Client: The target is 2-oxo-4-hydroxy-4-carboxy-5-ureidoimidazoline decarboxylase from a Chloroflexota bacterium.

Its sequence: MEQIPPIAELDALGATALAKALAPLFEGAPLFAARLGLDRPFGSYGALLERARVVALAMPEAEQIALLDAHPRIGAPPATVSPLSFREQGYDRETRDQPSDSVGDPAARTDPAASAEEEPARQQLAIELERLNAAYESRFGFRFVIHVAGRSRADIARVMEELLSAEGQDEKRRALNDVVNIAQDRLVRLRAAEAAG

My starting 78-residue minibinder: SIVDYDDLSPDQREIYDRIREKLGGKISESEILEALDVDDLIQLAAIFADIDPEFSEELLDKASELKQELLKREREAA

Predicted structure:
Amino acid sequence: MEQIPPIAELDALGATALAKALAPLFEGAPLFAARLGLDRPFGSYGALLERARVVALAMPEAEQIALLDAHPRIGAPPATVSPLSFREQGYDRETRDQPSDSVGDPAARTDPAASAEEEPARQQLAIELERLNAAYESRFGFRFVIHVAGRSRADIARVMEELLSAEGQDEKRRALNDVVNIAQDRLVRLRAAEAAG
Amino acid sequence: SIVDYDDLSPDQREIYDRIREKLGGKISESEILEALDVDDLIQLAAIFADIDPEFSEELLDKASELKQELLKREREAA
């Protein structure tokens, strides 16, 4: 289970250890985490996230692209994403609908017609997401990143298509802001899990 | 040599070579810590993060020191 220390503990870490401790918030982004860590002590995670937004928007473009490219594609295979990304893409909700031990429950039987209609739609959505990811990356030169915030992948596909018309620098800024919004959501989840344990 | 160049990825080699050239063709710990700017120090520290974590820490500590000095100079110039 991924963990994040209390802010006072994080602020006391050495630079390398602090960068590693930030990995749950900023997966695959050790250079960004190192750059952010230069601003310690933060005093609160709210302050840390505010600094993260400033740093992400101000750092060299190559590092901005690397930060974006560290994120999985929307629709990436469930086995290839971290537990946090798995939940963020909604795969946990899909897998929770697996058959249960419902003895004699006729409602547990899936309507064959409804299942037949849903499967082609899921397959078409996966094809569309693959096309949109490729088009987006071709147009902008970086990975599509969005704070999903509970939206369906179908809703996200529609947003991706609309964003293909955005100006490149505006889209980069939007995506970088959402890296931090994702981190904020992760922080809330990680702190809630720690309090419950 | 402070690193086995053959162990670096192509992207890491590009960064390493640029820094080596900036330092006049030879990399030593003292020249790195005294001559590189914040961006260079952070990029070099990332290369060393798994190779020599103590040196990576020194690079990041120096980057932090330089950043604080630059911020101090900006406030005094305002």
């Amino acid at each position: 289970m991924e963990q994040i220390p209390p802010i006072a503990e994080l602020d006391a870490l050495g630079a390398t250890a602090l960068a590693k401790a930030l990995a749950p918030l900023f997966e695959g982004a050790p250079l960004f985490a190192a750059r952010l860590g230069l601003d310690r002590p933060f005093g609160s995670y709210g302050a840390l996230l505010e600094r993260a937004r400033v740093v992400a928007l101000a750092m060299p473009e190559a590092e901005q692209i690397a930060l974006l490219d560290a994120h999985p594609r929307i629709g990436a295979p469930p086995a290839t994403v971290s537990p946090l990304s798995f939940r963020e893409q909604g795969y946990d909700r899909e897998t929770r609908d697996q058959p249960s031990d419902s003895v004699g429950d006729p409602a547990a039987r899936t309507d064959p017609a409804a299942s037949a209609e849903e499967e082609p739609a899921r397959q078409q959505l996966a094809i569309e997401l693959e096309r949109l990811n490729a088009a987006y990356e071709s147009r902008f030169g970086f990975r599509f990143v969005i704070h999903v915030a509970g939206r369906s992948r179908a809703d996200i596909a529609r947003v991706m298509e609309e964003l293909l018309s955005a100006e490149g620098q505006d889209e980069k800024r939007r995506a970088l802001n959402d890296v931090v919004n994702i981190a904020q959501d992760r922080l809330v989840r990680l702190r809630a899990a720690e309090a419950a344990g | 040599s402070i690193v086995d160049y053959d162990d670096l990825s192509p992207d890491q080699r590009e960064i390493y070579d640029r820094i080596r050239e900036k330092l006049g063709g030879k990399i030593s710990e003292s020249e790195i810590l005294e001559a590189l700017d914040v961006d260079d120090l952070i990029q070099l520290a990332a290369i060393f993060a798994d190779i020599d974590p103590e040196f990576s820490e020194e690079l990041l500590d120096k980057a932090s020191e330089l950043k604080q000095e630059l911020l101090k100079r900006e406030r005094e110039a305002a």

Where does it sit?

Consultant: Its third and fourth helices cover the target's hydrophobic L31, A34 and L38, flanked by charged R35 and D39, and reach A15 and T16. Every structure and binding effect here is inferred by computation, not observed. Mutations are always in the binder, and the residues they contact are the target's.

Client: Binder D39 forms a salt bridge with R35, and S56 grazes T16. Is predicted binding lost with D39→Q + S56→L?

Consultant: Yes, it declines, and no reliable pose emerges. Neutralizing the partner of R35 is a plausible cause, though leucine may contribute.

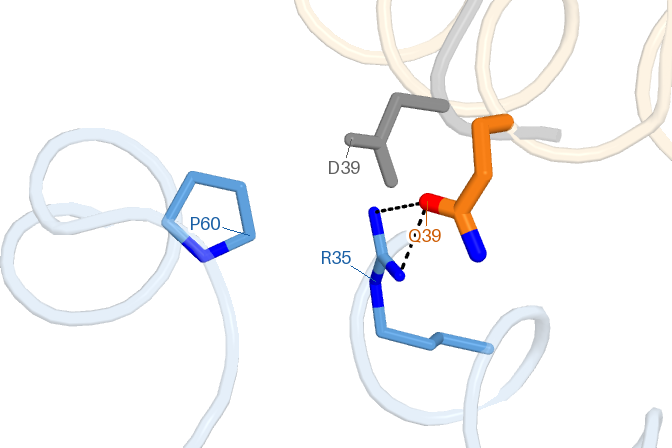
D39→Q near target R35 and P60, with the old side chain gray, the new one orange and target residues blue. Here and below, any dashes link polar atoms that lie close in one sampled model; the discussion ignores those that don't recur across predictions.

Client: A46 rests on L31, and L60 on A15 and A34. Does A46→Q + L60→S make a better binder?

Consultant: Yes, the model says so, and this becomes the parent. Q46 reaches both L31 and A34, S60 only brushes A15 and L38, and binder S64 gains a hydrogen bond to the L38 backbone. The smaller residue may let the helix settle, but either mutation could be responsible.

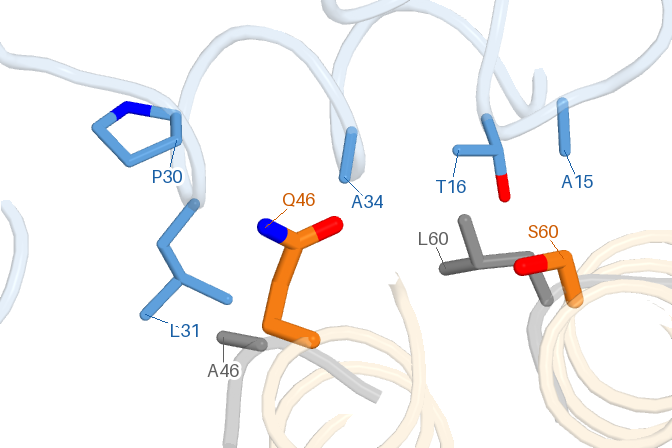
A46→Q + L60→S beside target A15, T16, P30, L31 and A34.

Client: Binder D39 pairs with R35 but lies near like-charged E63, while Q68 skims L38 and target D39. Does D39→Q + Q68→F sacrifice binding strength?

Consultant: Yes, predicted strength falls sharply, with no dependable pose. Both designs containing Q39 have suffered, which casts suspicion on the missing charge.

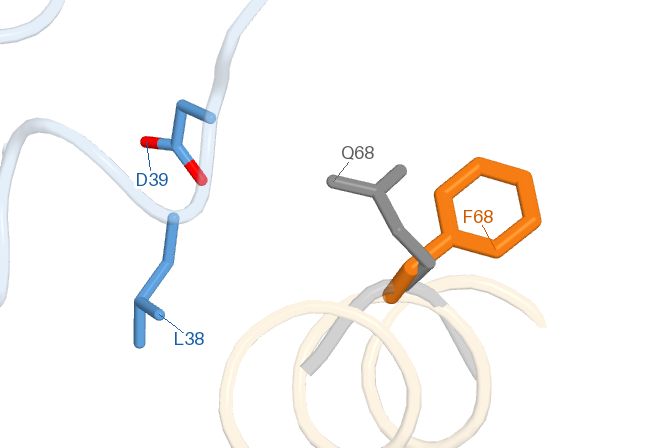
Q68→F overlaid on the parent's pose, near target L38 and D39.

Client: Q46 lies against L31 and A34, and L71 has no stable contact. Is binding lost with Q46→D + L71→N?

Consultant: Yes, it is predicted to weaken. D46 keeps only L31, and N71 stays uninvolved. Binder Q43 gains a hydrogen bond to E63, but S64 loses its own. A short, charged side chain probably suits this hydrophobic patch poorly.

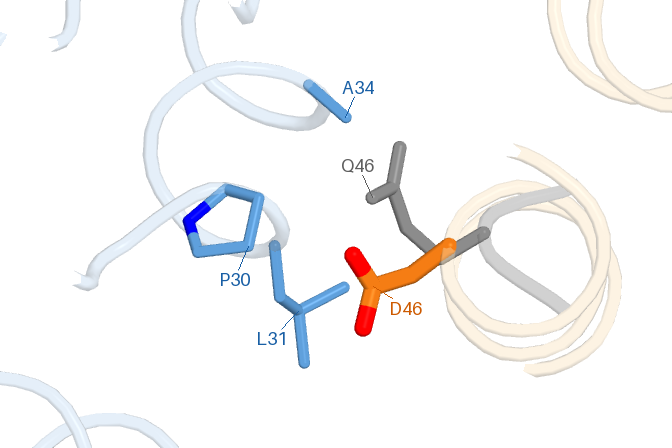
Q46→D beside target P30, L31 and A34.

Client: E57 touches G14 and A15, hydrogen-bonding to the A15 and T16 backbone and the T16 side chain. K67 lies on L38 and pairs with target D39, near positive R51. Does E57→Y + K67→H improve the binder?

Consultant: No, it is predicted to be much worse, and cannot be placed reliably. Tyrosine probably cannot reproduce the carboxylate's hydrogen bonds, though histidine also gives up a salt bridge.

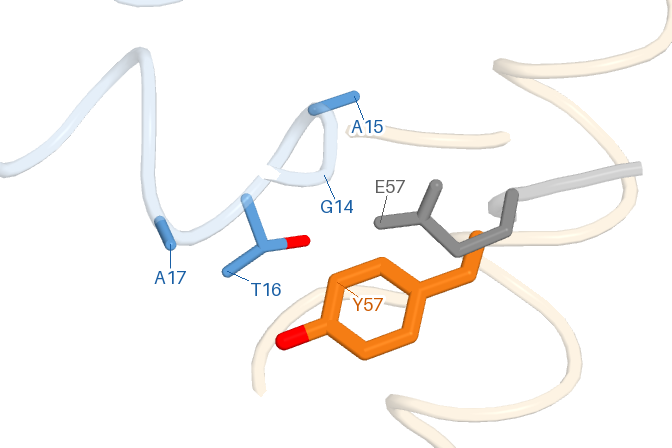
E57→Y beside target G14, A15, T16 and A17.

Client: Does K67→A + Q68→N, changing that lysine and its loosely touching neighbor, sacrifice strength?

Consultant: Yes, heavily in the prediction, and the pose becomes uncertain. Alanine is presumably too short to cover L38 and cannot pair with target D39, but N68 may share the blame.

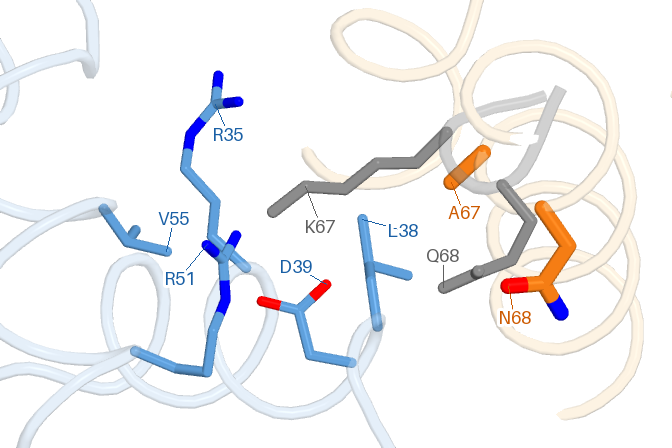
K67→A + Q68→N near target R35, L38, D39, R51 and V55.

Client: I42 nestles against L31, A34 and L38, while L71 remains uninvolved. Is binding lost with I42→S + L71→F?

Consultant: Yes, computed binding drops steeply, leaving no trustworthy pose. Serine likely leaves the hydrophobic center unfilled, although the two mutations are not separated.

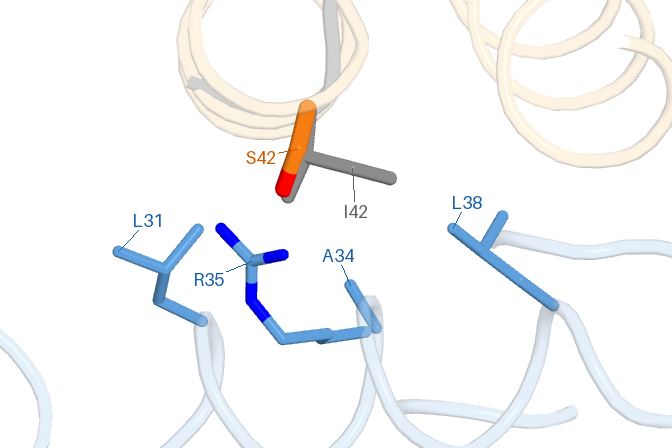
I42→S overlaid on the parent's pose, among target L31, A34, R35 and L38.

Client: Back to E57, which holds A15 and T16, and the noncontacting L71. Does E57→W + L71→I make a better binder?

Consultant: No, a far worse one by prediction, without a settled pose. A second aromatic residue at 57 suggests that bulk fits badly there.

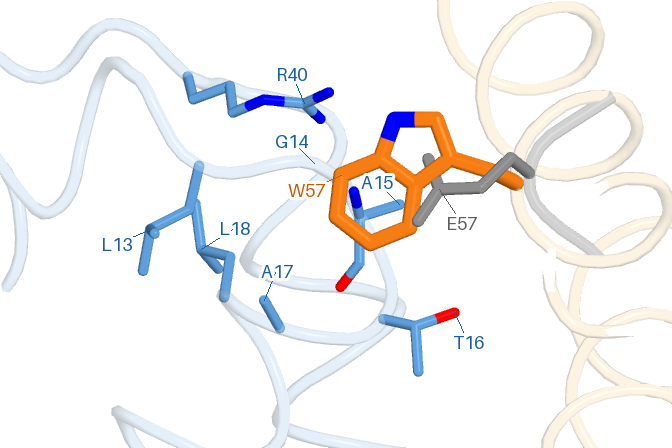
E57→W overlaid on the parent's pose, near target G14, A15, T16 and R40.

Client: Q43 leans on L31, and K67 contacts L38 and target D39. Does Q43→K + K67→H sacrifice strength?

Consultant: No, predicted strength is about the same, and the parent stays. H67 keeps L38 and hydrogen-bonds to target D39. K43 sits near like-charged R35, and binder Q46 and E57 lose some packing. Histidine seems an adequate substitute, pointing to tyrosine as the earlier problem.

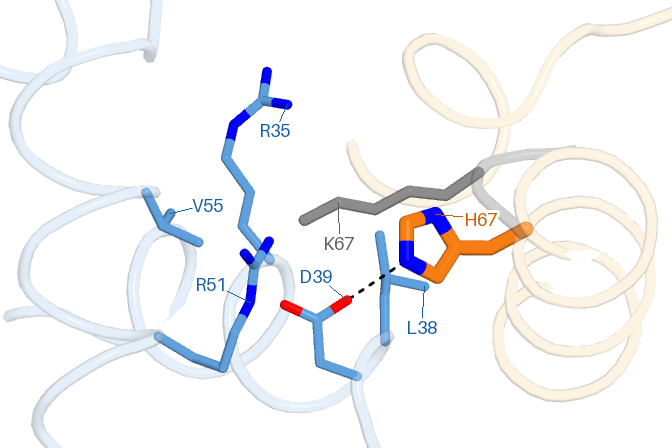
K67→H near target R35, L38, D39, R51 and V55.

Client: Is binding lost with I42→N alone, replacing the side chain on L31, A34 and L38?

Consultant: Yes, the predicted loss is large, and no convincing pose remains. Asparagine is close to isoleucine in size, so its polarity is the likely fault.

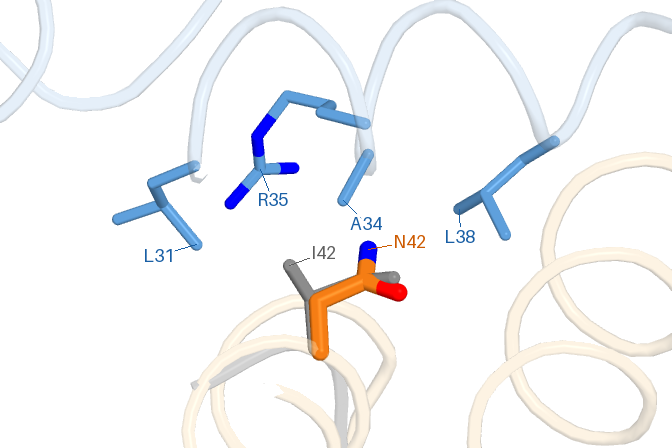
I42→N overlaid on the parent's pose, among target L31, A34, R35 and L38.

Client: Does E57→D, shortening the side chain that meets G14, A15 and T16, make a better binder?

Consultant: Yes, a far better one in the model, and it is the new parent. D57 gives up G14 and A15 but hydrogen-bonds to both backbone and side chain of T16. Elsewhere, binder S56 bonds to T16, D61 pairs with R40, and Q46 reaches P30. The shorter carboxylate probably draws the helix closer.

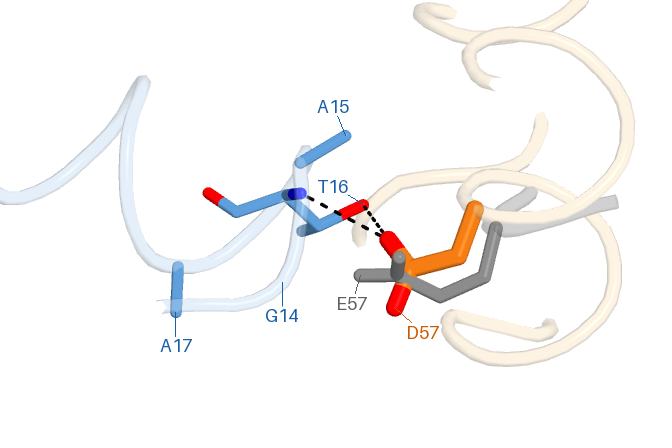
E57→D beside target G14, A15, T16 and A17.

Client: I42 now sits on L31 and L38. Does I42→G sacrifice strength?

Consultant: Yes, severely, as computed, with no reliable pose. Glycine removes the hydrophobic side chain and may also loosen the helix.

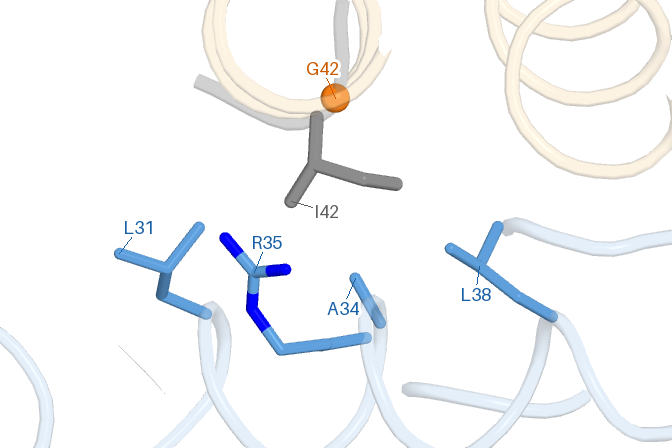
I42→G overlaid on the parent's pose, among target L31, A34, R35 and L38.

Client: A63 touches L38, and Q68 just reaches target D39. Is binding lost with A63→V + Q68→H?

Consultant: Yes, a steep decline is predicted, and placement is uncertain. Branched valine may crowd L38. However, every design altering Q68 has fared badly, always alongside another mutation, so the cause is unresolved.

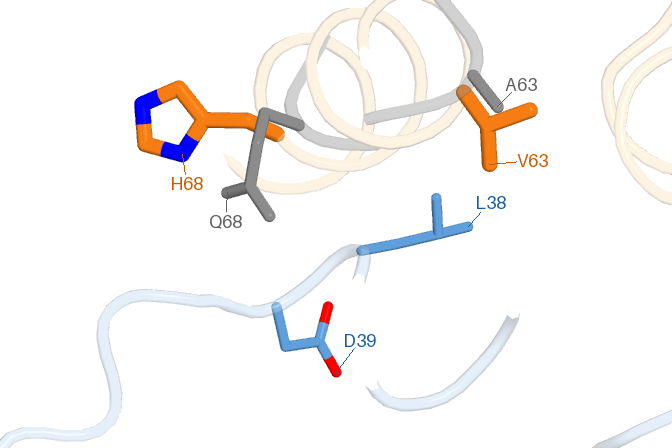
A63→V + Q68→H overlaid on the parent's pose, near target L38 and D39.

Client: D50 forms a salt bridge with K20, and S64 touches L38 and bonds to its backbone. Does D50→N + S64→A improve the binder?

Consultant: No, it is predicted to be much the same, so the parent stands. N50 hydrogen-bonds to K20, and A64 still contacts L38. Neither the charge nor the hydroxyl appears essential.

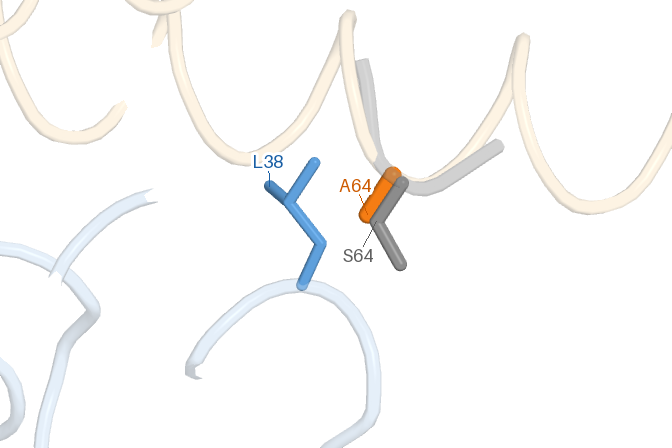
S64→A beside target L38.

Client: Binder D39 pairs with R35, and D61 with R40. Does D39→Q + D61→E sacrifice strength?

Consultant: Yes, predicted strength drops greatly. Q39 merely grazes R35, P60 and E63, and E61 finds no lasting partner. Losing both salt bridges probably explains it. Glutamate keeps the charge, so length seems to matter at 61.

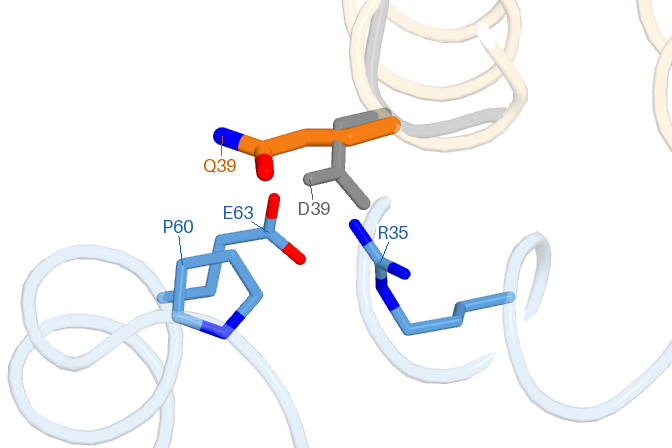
D39→Q near target R35, P60 and E63.

Client: D57 hydrogen-bonds to T16. Is binding lost with D57→W?

Consultant: Yes, modelled binding falls dramatically, with no credible pose. This isolates tryptophan, which presumably is too bulky and cannot accept those hydrogen bonds.

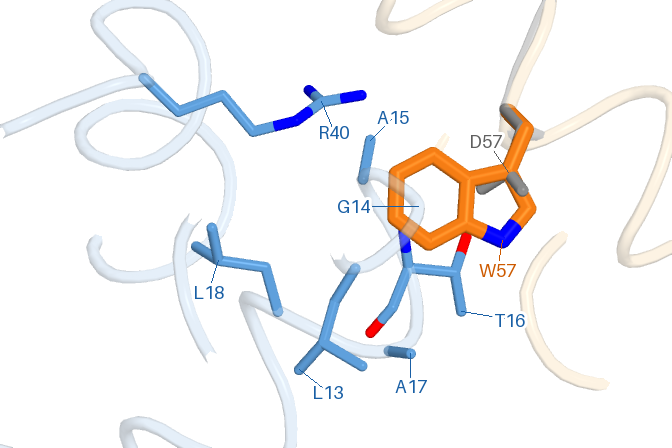
D57→W overlaid on the parent's pose, near target G14, A15, T16 and R40.

Client: Q46 covers P30, L31 and A34, and E58 has no steady partner. Does Q46→W + E58→R make a better binder?

Consultant: Yes, far better by prediction, and it becomes the parent. W46 lies on P30 and L31, while R58 makes no stable contact. Binder Q43 gains a hydrogen bond to E63, and I42 leaves L31. The broad ring plausibly buries more hydrophobic surface, but arginine could help indirectly.

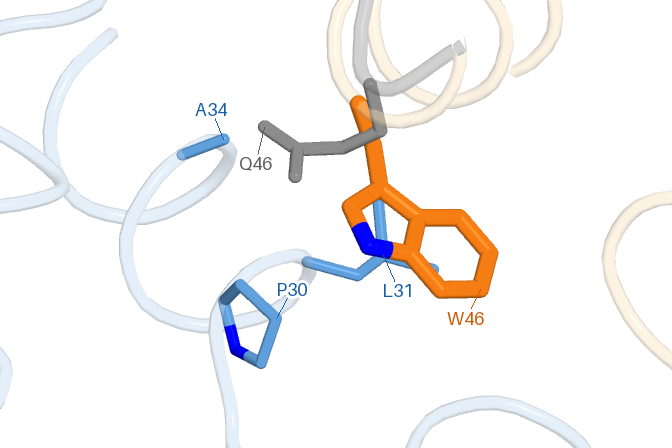
Q46→W beside target P30, L31 and A34.

Client: Binder V38 only brushes target L38. Does V38→Y sacrifice strength?

Consultant: No, predicted strength is roughly preserved, and the parent is kept. Y38 and binder K67 both settle against L38, yet the added contact brings no clear benefit.

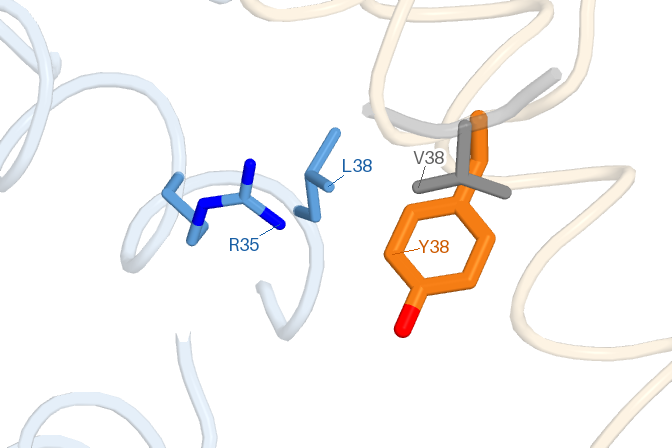
V38→Y near target R35 and L38.

Client: Which design is best overall?

Consultant: The one carrying A46→W + E57→D + E58→R + L60→S, predicted to bind far better than the start, with a confidently modelled interface.

Its sequence: SIVDYDDLSPDQREIYDRIREKLGGKISESEILEALDVDDLIQLAWIFADIDPEFSDRLSDKASELKQELLKREREAA

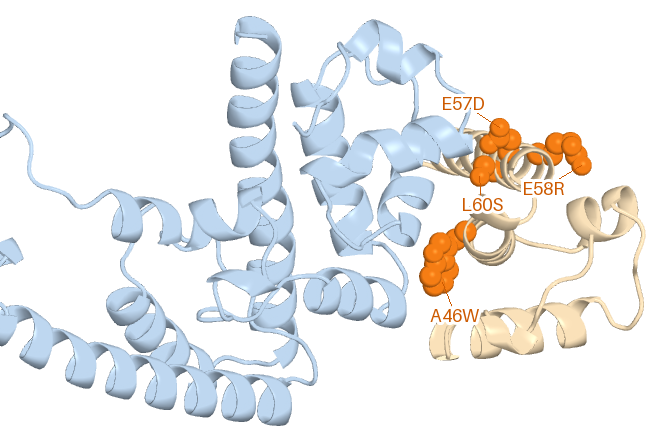
The final complex, with the target pale blue, the binder pale orange and side chains differing from the start as orange spheres.

Client: What does this target want from a binder?

Consultant: The predictions favor a hydrophobic center held by short acidic side chains. In the binder, that means isoleucine at 42 against A34, R35 and L38, and probably tryptophan at 46 over P30 and L31. Around them, they favor aspartate at 57 for T16, and apparently at 39 for R35 and 61 for R40. Lysine or histidine at 67 can serve target D39, and alanine is the safer choice at 63. Positions 38, 50 and 64 look more forgiving.

They argue against polar residues or glycine at 42 and aromatic bulk at 57. Less certainly, because those mutations came in pairs, they discourage neutralizing 39, aspartate at 46, lengthening 61, alanine at 67 and replacing Q68.